The target was a secreted protein from Actinomycetes, possibly a single domain of it.

Target sequence: MTHPNPFLFLDVDGPLIPFGGPAREFSPSENLPNPLLARVNPALGPRLLSLGCDLVWATTWMADANDCLSPLLGLPDLPVLTWPDSEDDDTRLHWKTPAIVAHAAGRPFVWVDDEITGADRTWVVNHHPGPALLHAVPPSIGLTAHDLDDIATWLREPGITQP

Starting binder sequence: KLSYSQILAVVLLTAEEMAEKYPEFADSFYKYAKKIFGGAARAGKTTSEFNAKLAQEKLEKFLADEKYSKAEKAAMKEYVEEVKKLLLQ

A model of the two together, with the target as the first chain:
């Protein structure tokens, strides 16, 4: 009857905690447990929620993302993507890519990350039967309001978020 | 005992310092940093401990790869030694 929502798989390091560019601090809170968290733009949280996706942490922070990032963004606790044990770090494919496709299980999804390559895009086309948006962001800038506008536009295309 | 976010802060902030010192090698520092965290999570190890063994194994693979120059290998060693100094006192 109703279609399930698309997933959005969200990385932290890069998209939410930019690095390698000028330090930009949105919350100079004296109580932050480490200085990287000051880089988190809290305005992104409401924008992420407004997309109507099932948000999933796809990050090496694992469950710590719910302790540290979710409160700063005003997000609830999110599901945390896990991935199979693989010791081969020389593959062309990003280690998250098969786990994302498996978790999505044919549902439309967005993946926001700074490390997406052409190999990942090709693999997703060949292994994911549904729509996918692999949205790469530069790690020095991170996720912006413009990125969220683009993602929202994609989500409105026919066949993505049909009621 | 350091939290995962404290370990990550040392690793990424040190990478940024090294990238200022050696801008030509910045990509290598950031890629290495993300590999040591990605590998630890895949191995199912606790995220609240710095995995010095994994870090050393990845450094040795970097040093053995002939595509990197002597200068880049020396800079990577300097980066990893600073991270170890800060985390393994």
């Amino acid at each position: 009857m109703t279609h399930p929502n698309p997933f959005l798989f969200l990385d932290v390091d890069g998209p939410l905690i930019p690095f390698g560019g000028p330090a930009r601090e949105f919350s100079p809170s004296e109580n932050l447990p480490n200085p990287l968290l000051a880089r988190v733009n809290p305005a992104l949280g409401p924008r992420l929620l407004s997309l109507g996706c099932d948000l999933v942490w796809a990050t090496t922070w694992m469950a710590d993302a719910n302790d540290c990032l979710s409160p700063l963004l005003g997000l609830p606790d999110l599901p945390v993507l896990t991935w199979p044990d693989s010791e081969d770090d020389d593959t062309r494919l990003h280690w998250k890519t098969p786990a994302i496709v498996a978790h999505a299980a044919g549902r439309p999804f967005v993946w926001v990350d700074d490390e997406i390559t052409g190999a990942d895009r090709t693999w997703v086309v060949n292994h994911h039967p549904g729509p996918a948006l692999l949205h790469a962001v530069p790690p020095s800038i991170g996720l912006t309001a413009h990125d969220l506008d683009d993602i929202a536009t994609w989500l409105r295309e026919p066949g993505i978020t049909q009621p | 005992k350091l939290s995962y976010s404290q370990i990550l802060a040392v690793v990424l902030l040190t990478a940024e310092e090294m990238a200022e010192k050696y801008p030509e090698f910045a990509d290598s520092f950031y890629k290495y940093a993300k590999k040591i965290f990605g590998g630890a999570a895949r191995a199912g190890k606790t995220t609240s401990e710095f995995n010095a063994k994994l870090a050393q194994e990845k450094l040795e693979k970097f040093l053995a790869d002939e595509k990197y120059s002597k200068a880049e290998k020396a800079a990577m060693k300097e980066y990893v030694e600073e991270v170890k100094k800060l985390l393994l006192q």

All structures and outcomes described here were predicted by computation, and none was measured in an experiment.

## Variant 1

The predicted effect of L13R/F37I/A41L/A43G on the starting binder was negative. In helix 1, R13 kept the leucine's contact with target L36 but brought a positive charge close to target R39, a plausible source of repulsion. In helix 2, L41 settled against target T60, while positions 37 and 43 remained marginal. Binder K34 also lost its hydrogen bond to the backbone of target D13. No swap could be blamed individually, and the starting design remained the incumbent.

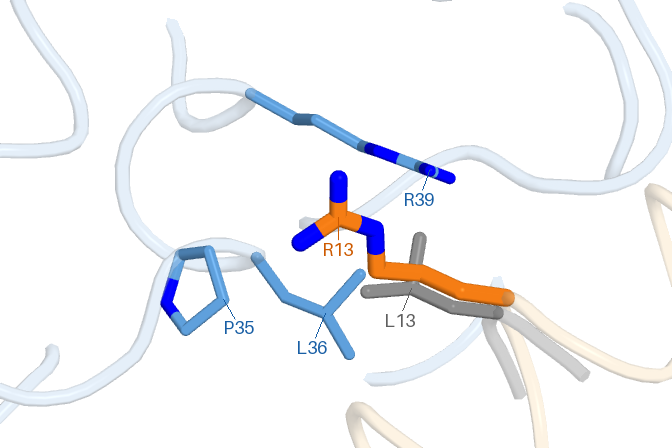
L13R beside target P35, L36 and R39, with the old side chain in gray, the new one in orange and target residues in blue. Throughout, dashed lines are the polar contacts of just the one model drawn; the description keeps to bonds found in a majority of the models.

## Variant 2

E16D, alone in helix 1, had an essentially neutral predicted effect. The shorter aspartate kept the salt bridge with target R39 but gave up the hydrogen bond to the backbone of target G20. Meanwhile, target D13 gained a hydrogen bond from binder Y4 and lost the one from binder K34. The result suggested that an acid here could tolerate some loss of reach. The incumbent kept E16.

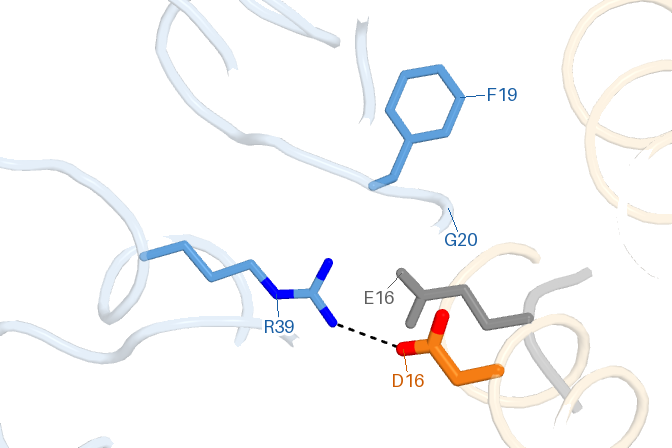
E16D with target F19, G20 and R39.

## Variant 3

For G39A/K45I/K70E/V80A, the predicted effect was positive. None of the original residues had held a stable contact with the target, and afterwards only A39, in helix 2, grazed target D89. Loop position 45 and helix 4 positions 70 and 80 stayed off the interface, but the backbone of binder A41 gained a hydrogen bond to target W83. Alanine favors a helix more than glycine does and may have steadied helix 2, although its contribution was not isolated. All four swaps entered the incumbent.

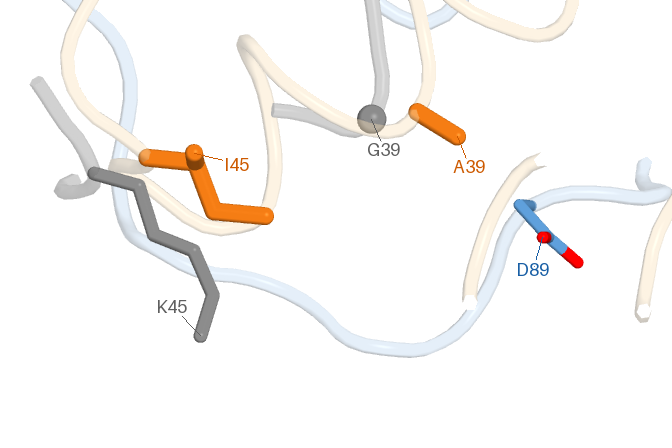
G39A and K45I, shown with target D89.

## Variant 4

L12M/K35N/A41I/A43H had a negative predicted effect. In helix 1, L12 had lain against both F19 and L36 of the target, whereas methionine retained only F19. In helix 2, I41 added contact with target M62 but lost the backbone hydrogen bond to target W83. N35 gave up a glancing contact with target D89, and H43 merely brushed target D85, S86 and E87. The added bulk apparently did not repay the losses.

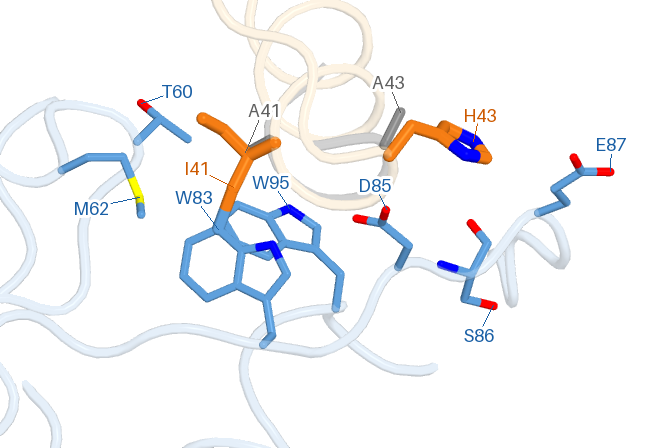
A41I and A43H among target T60, M62, W83, D85, S86, E87 and W95.

## Variant 5

With R42V/T47H, the predicted effect was negative. R42, in helix 2, had rested on target W95, and valine lay against target W83, P84 and D85 instead. In the binder's loop, H47 made new contact with target M62 and hydrogen-bonded to target D64. However, binder A41 lost its bond to target W83, and binder K61 its salt bridge with target D90. Arginine's long, flat-ended side chain suits a tryptophan ring, so leaving W95 may have contributed. Neither swap was kept.

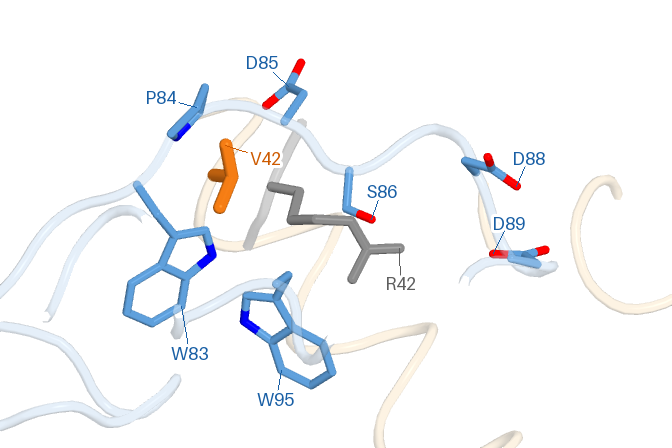
R42V with target W83, P84, D85 and W95 among the surrounding residues.

## Variant 6

The helix 2 swaps Y30I/K34I/F37D/A39I produced a strongly negative predicted effect. K34 had formed salt bridges with target D11, D114 and E115 and a hydrogen bond to the backbone of target D13. Isoleucine preserved only its contact with target F19. D37 gained a hydrogen bond to target T60 but placed a negative charge near target D13. Removing a base and adding an acid beside this acidic patch was the likeliest cause.

I30 still met target F19 and G20, and I39 made no lasting contact. The links from binder A41 to target W83 and from binder K58 to target D89 also disappeared. The incumbent stood.

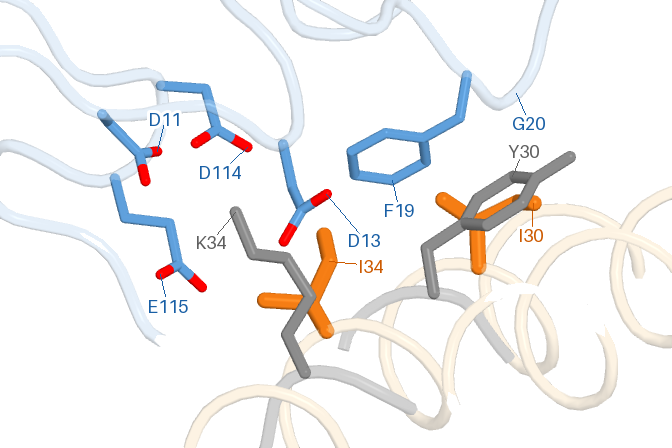
K34I and Y30I with target D11, D13, F19, G20, D114 and E115.

## Variant 7

The predicted effect of Y4S/R42K was negative. Near the start of helix 1, Y4 had covered target T60 and W61 and hydrogen-bonded to T60. Serine found a hydrogen bond to target D64 but could not replace the ring's surface. K42 stayed on target W95 and also reached target W83. Among other shifts, binder A41 lost its bond to W83 and binder K61 its bridge to target D90. The missing aromatic packing offered a reasonable explanation, though the two swaps were not separated, and both were dropped.

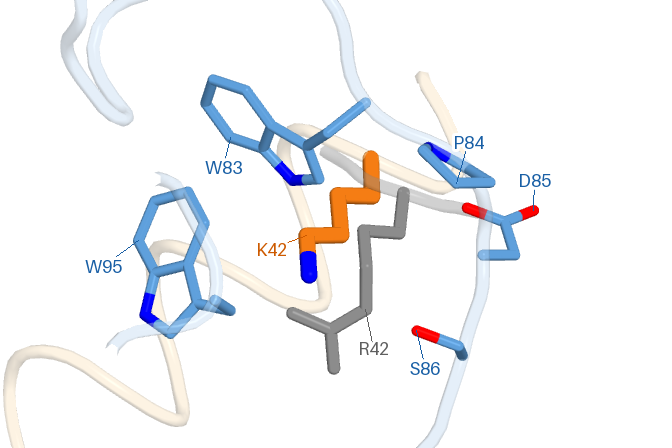
R42K with target W83, P84, D85, S86 and W95, the old binder superimposed on the new pose.

## Variant 8

D27E/Y32L gave a positive predicted effect. Neither helix 2 position engaged the target consistently, before or after. The contacts changed in helix 1 instead: Y4 reached target M62, Q6 hydrogen-bonded to the backbone of target P33, and E16 leaned on target F19, while A9 left target P35. Glutamate and leucine are both good helix formers, so the benefit may have come through the binder's own fold. The pair was carried forward in the new incumbent.

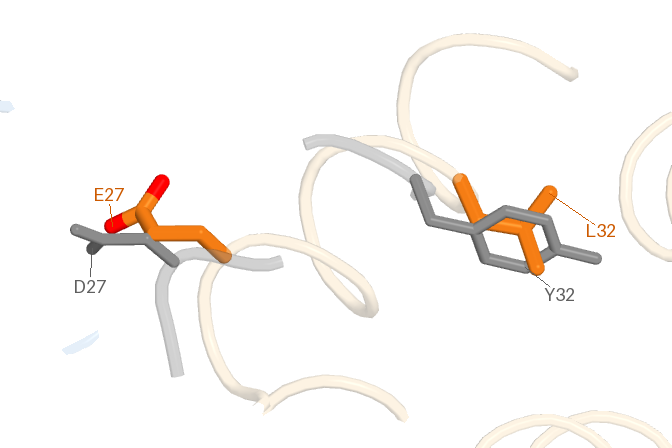
D27E and Y32L, with no target residue near enough to be shown.

## Variant 9

For L8Y/E16N/A41M/R42K, the predicted effect was strongly negative. The variant could not be placed reliably on the target, so its contacts were unknown. In the incumbent, L8 had met target W61, E16 had paired with target R39, A41 had nestled among target M62, W83 and W95, and R42 had engaged target D88, D89 and W95. The swaps thus altered contact residues on both interface helices at once, and no single cause could be assigned. None was retained.

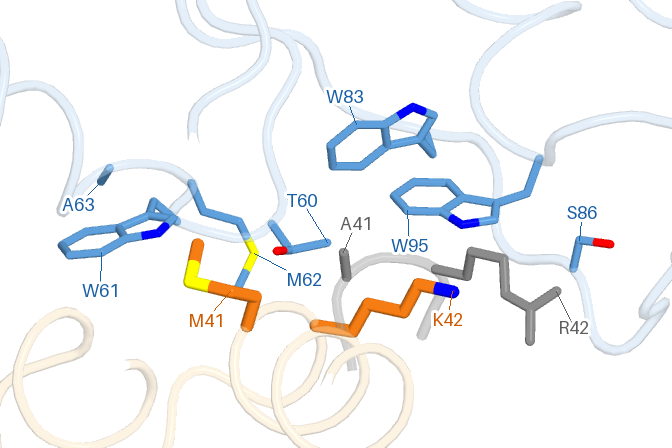
R42K and A41M near target T60, M62, W83 and W95, the variant superimposed on the earlier design's pose.

## Variant 10

Y4L/L8Y/L13V/Y30I had a large negative predicted effect. L4 only skimmed the surface, losing the tyrosine's hydrogen bond and its packing against target T60, W61 and M62. V13 scarcely reached target L36, where leucine had lain against both P35 and L36, and I30 kept target F19 but lost G20. Y8 gained contacts with target D13 and L36, including a hydrogen bond to D13. Thinner packing at the shortened positions, the larger ring at position 8, or both may have been responsible. The incumbent was unchanged.

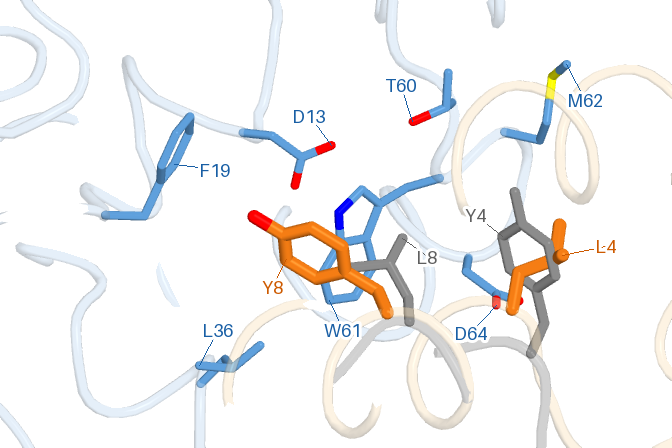
L8Y and Y4L with target D13, F19, L36, T60, W61, M62 and D64.

## Variant 11

The single swap E16P was strongly negative in its predicted effect. No dependable binding arrangement emerged. Glutamate had touched target F19, hydrogen-bonded to the backbone of target G20 and formed a salt bridge with target R39. Proline has neither the charge nor the backbone NH that a helix needs. Given that aspartate had been tolerated, the damage probably came from losing the acid, distorting helix 1, or both. E16 stayed.

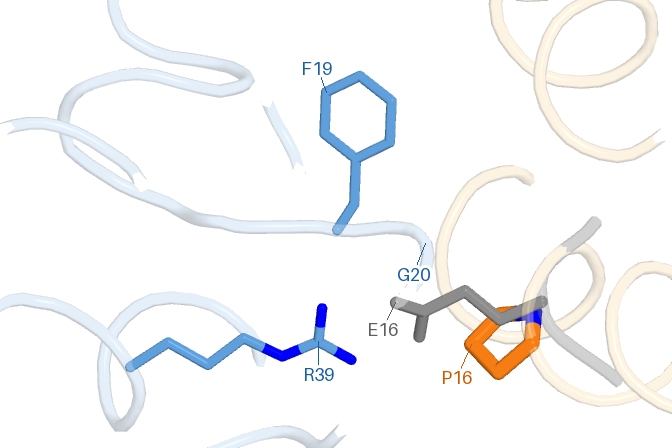
E16P beside target F19, G20 and R39.

## Variant 12

With Y4A/Q6E/L8Y/K34R, the predicted effect was negative by a wide margin. A4 lost the tyrosine's hold on target T60, W61 and M62, and E6 no longer bonded to the backbone of target P33. Y8 met target D13 and L36 in place of W61, while binder S5 and A9 lost interactions with target N34. R34 preserved the salt bridges with target D114 and E115, though not the bond to the D13 backbone. Most of the disruption therefore appeared to lie in helix 1, and the variant was set aside.

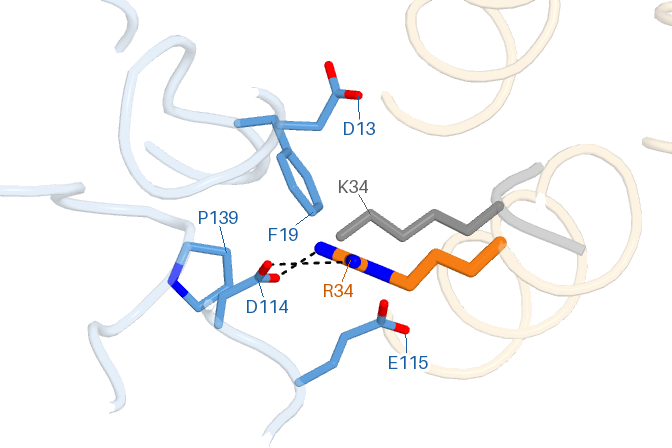
K34R with target D13, F19, D114, E115 and P139.

## Variant 13

T47F, in the loop between helices 2 and 3, had a strongly negative predicted effect. In this incumbent, threonine had sat against target M62 and D64 and hydrogen-bonded to D64. Phenylalanine made no persistent contact, and binder Y4, Q6 and E16 lost their respective contacts with target M62, P33 and F19. A large ring with no hydroxyl probably fitted this loop poorly and altered how the binder sat. The incumbent kept T47.

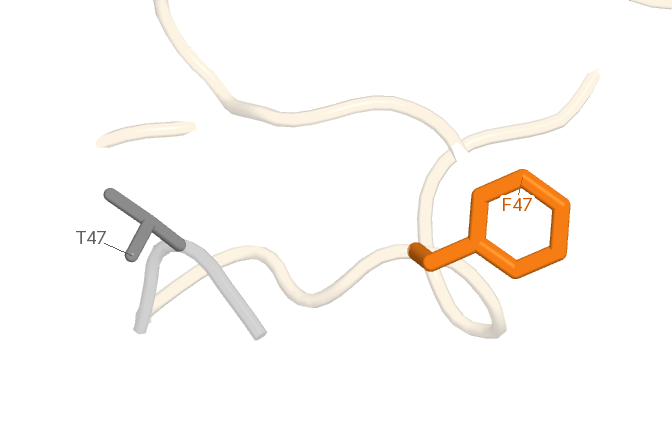
T47F, with the old binder superimposed on the new pose and no target residue close enough to appear.

## Variant 14

For L8Y on its own, the predicted effect was strongly negative. Tyrosine kept the leucine's contact with target W61 and added target D13 and L36. Yet the neighboring binder residues Y4, S5 and Q6 lost hydrogen bonds to target T60, N34 and P33, respectively, as though the larger ring had nudged the start of helix 1 out of position. The swap was rejected, and it may also have contributed to the outcomes of variants 9, 10 and 12.

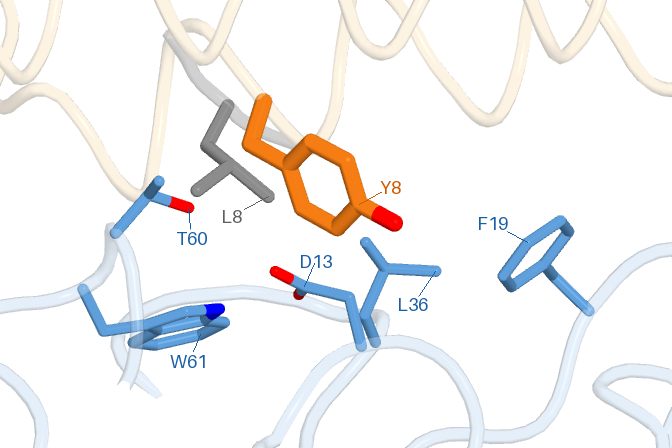
L8Y among target D13, F19, L36, T60 and W61.

## Variant 15

N51F, in helix 3, had a positive predicted effect. Neither asparagine nor phenylalanine made a sustained contact with the target, and no gains or losses appeared elsewhere, so the contacts did not explain the result. Better packing within the binder was one possibility. F51 became part of the incumbent.

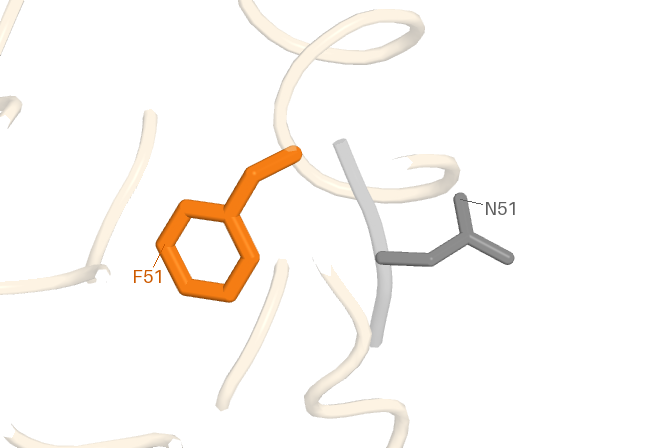
N51F, with the old binder overlaid on the new pose and no target residue within drawing range.

## Variant 16

L12K/Y30F/R42I/K61A brought a large negative predicted effect. K12 still lay against target F19 and L36 and added a salt bridge with target D13, but binder K34 lost its bond to the D13 backbone. F30 preserved the contacts with target F19 and G20. I42 kept target W95 but left S86, and A61, in helix 3, lost a faint contact with target D89 and D90. Burying a charge among hydrophobic residues may have cost more than the salt bridge returned, although losing R42 could also have mattered. These swaps were discarded.

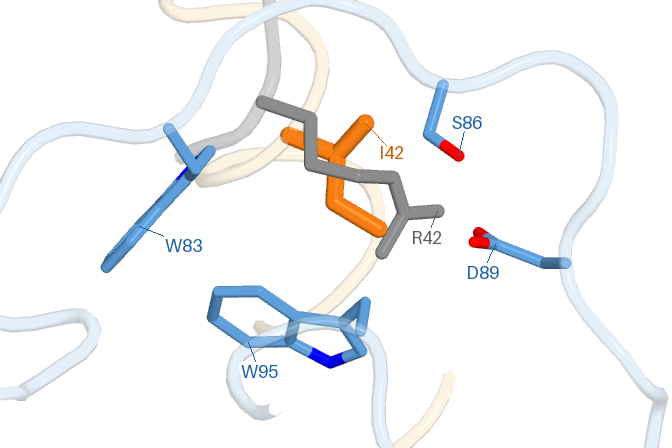
R42I with target W83, S86, D89 and W95.

## The final design

The best design overall was variant 15: KLSYSQILAVVLLTAEEMAEKYPEFAESFYKLAKKIFGAAARAGITTSEFFAKLAQEKLEKFLADEKYSEAEKAAMKEYAEEVKKLLLQ

It carried D27E/Y32L/G39A/K45I/N51F/K70E/V80A and was predicted to be far better than the start, with a confidently modelled interface. None of the swapped residues held a steady target contact in the final complex, which suggested that they helped by supporting an interface already largely present.

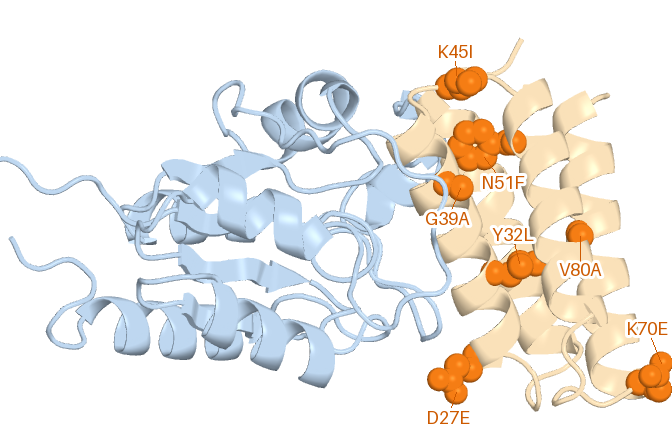
The final complex, with the target in pale blue, the binder in pale orange and side chains that differ from the start as orange spheres.

## What the predictions favored

On helix 1, the predictions favored a tyrosine at position 4 against target T60, W61 and M62, and polar S5 and Q6 bonding to target N34 and P33. They favored leucine over tyrosine at position 8, beside target W61, and nonpolar A9, L12 and L13 around target L36. Position 16 suited an acid facing target R39, with glutamate and aspartate about equal.

On helix 2, the favored design placed an aromatic Y30 over target F19 and G20, a positive K34 at target D114 and E115, and F37 on target T60. A small A41 sat by target W83 and a long R42 on target W95, while K58 in helix 3 paired with target D89. Among the contact positions, only 8, 16 and 47 were changed singly, so the other preferences remained tentative.

The predictions clearly disfavored tyrosine at binder position 8, proline at 16 and phenylalanine in place of the small, polar T47. Combined swaps also argued against a charge at 12, larger residues at 41, and like charges near target R39 or D13. Overall, they favored preserving the contact face of helices 1 and 2 and refining the residues around it.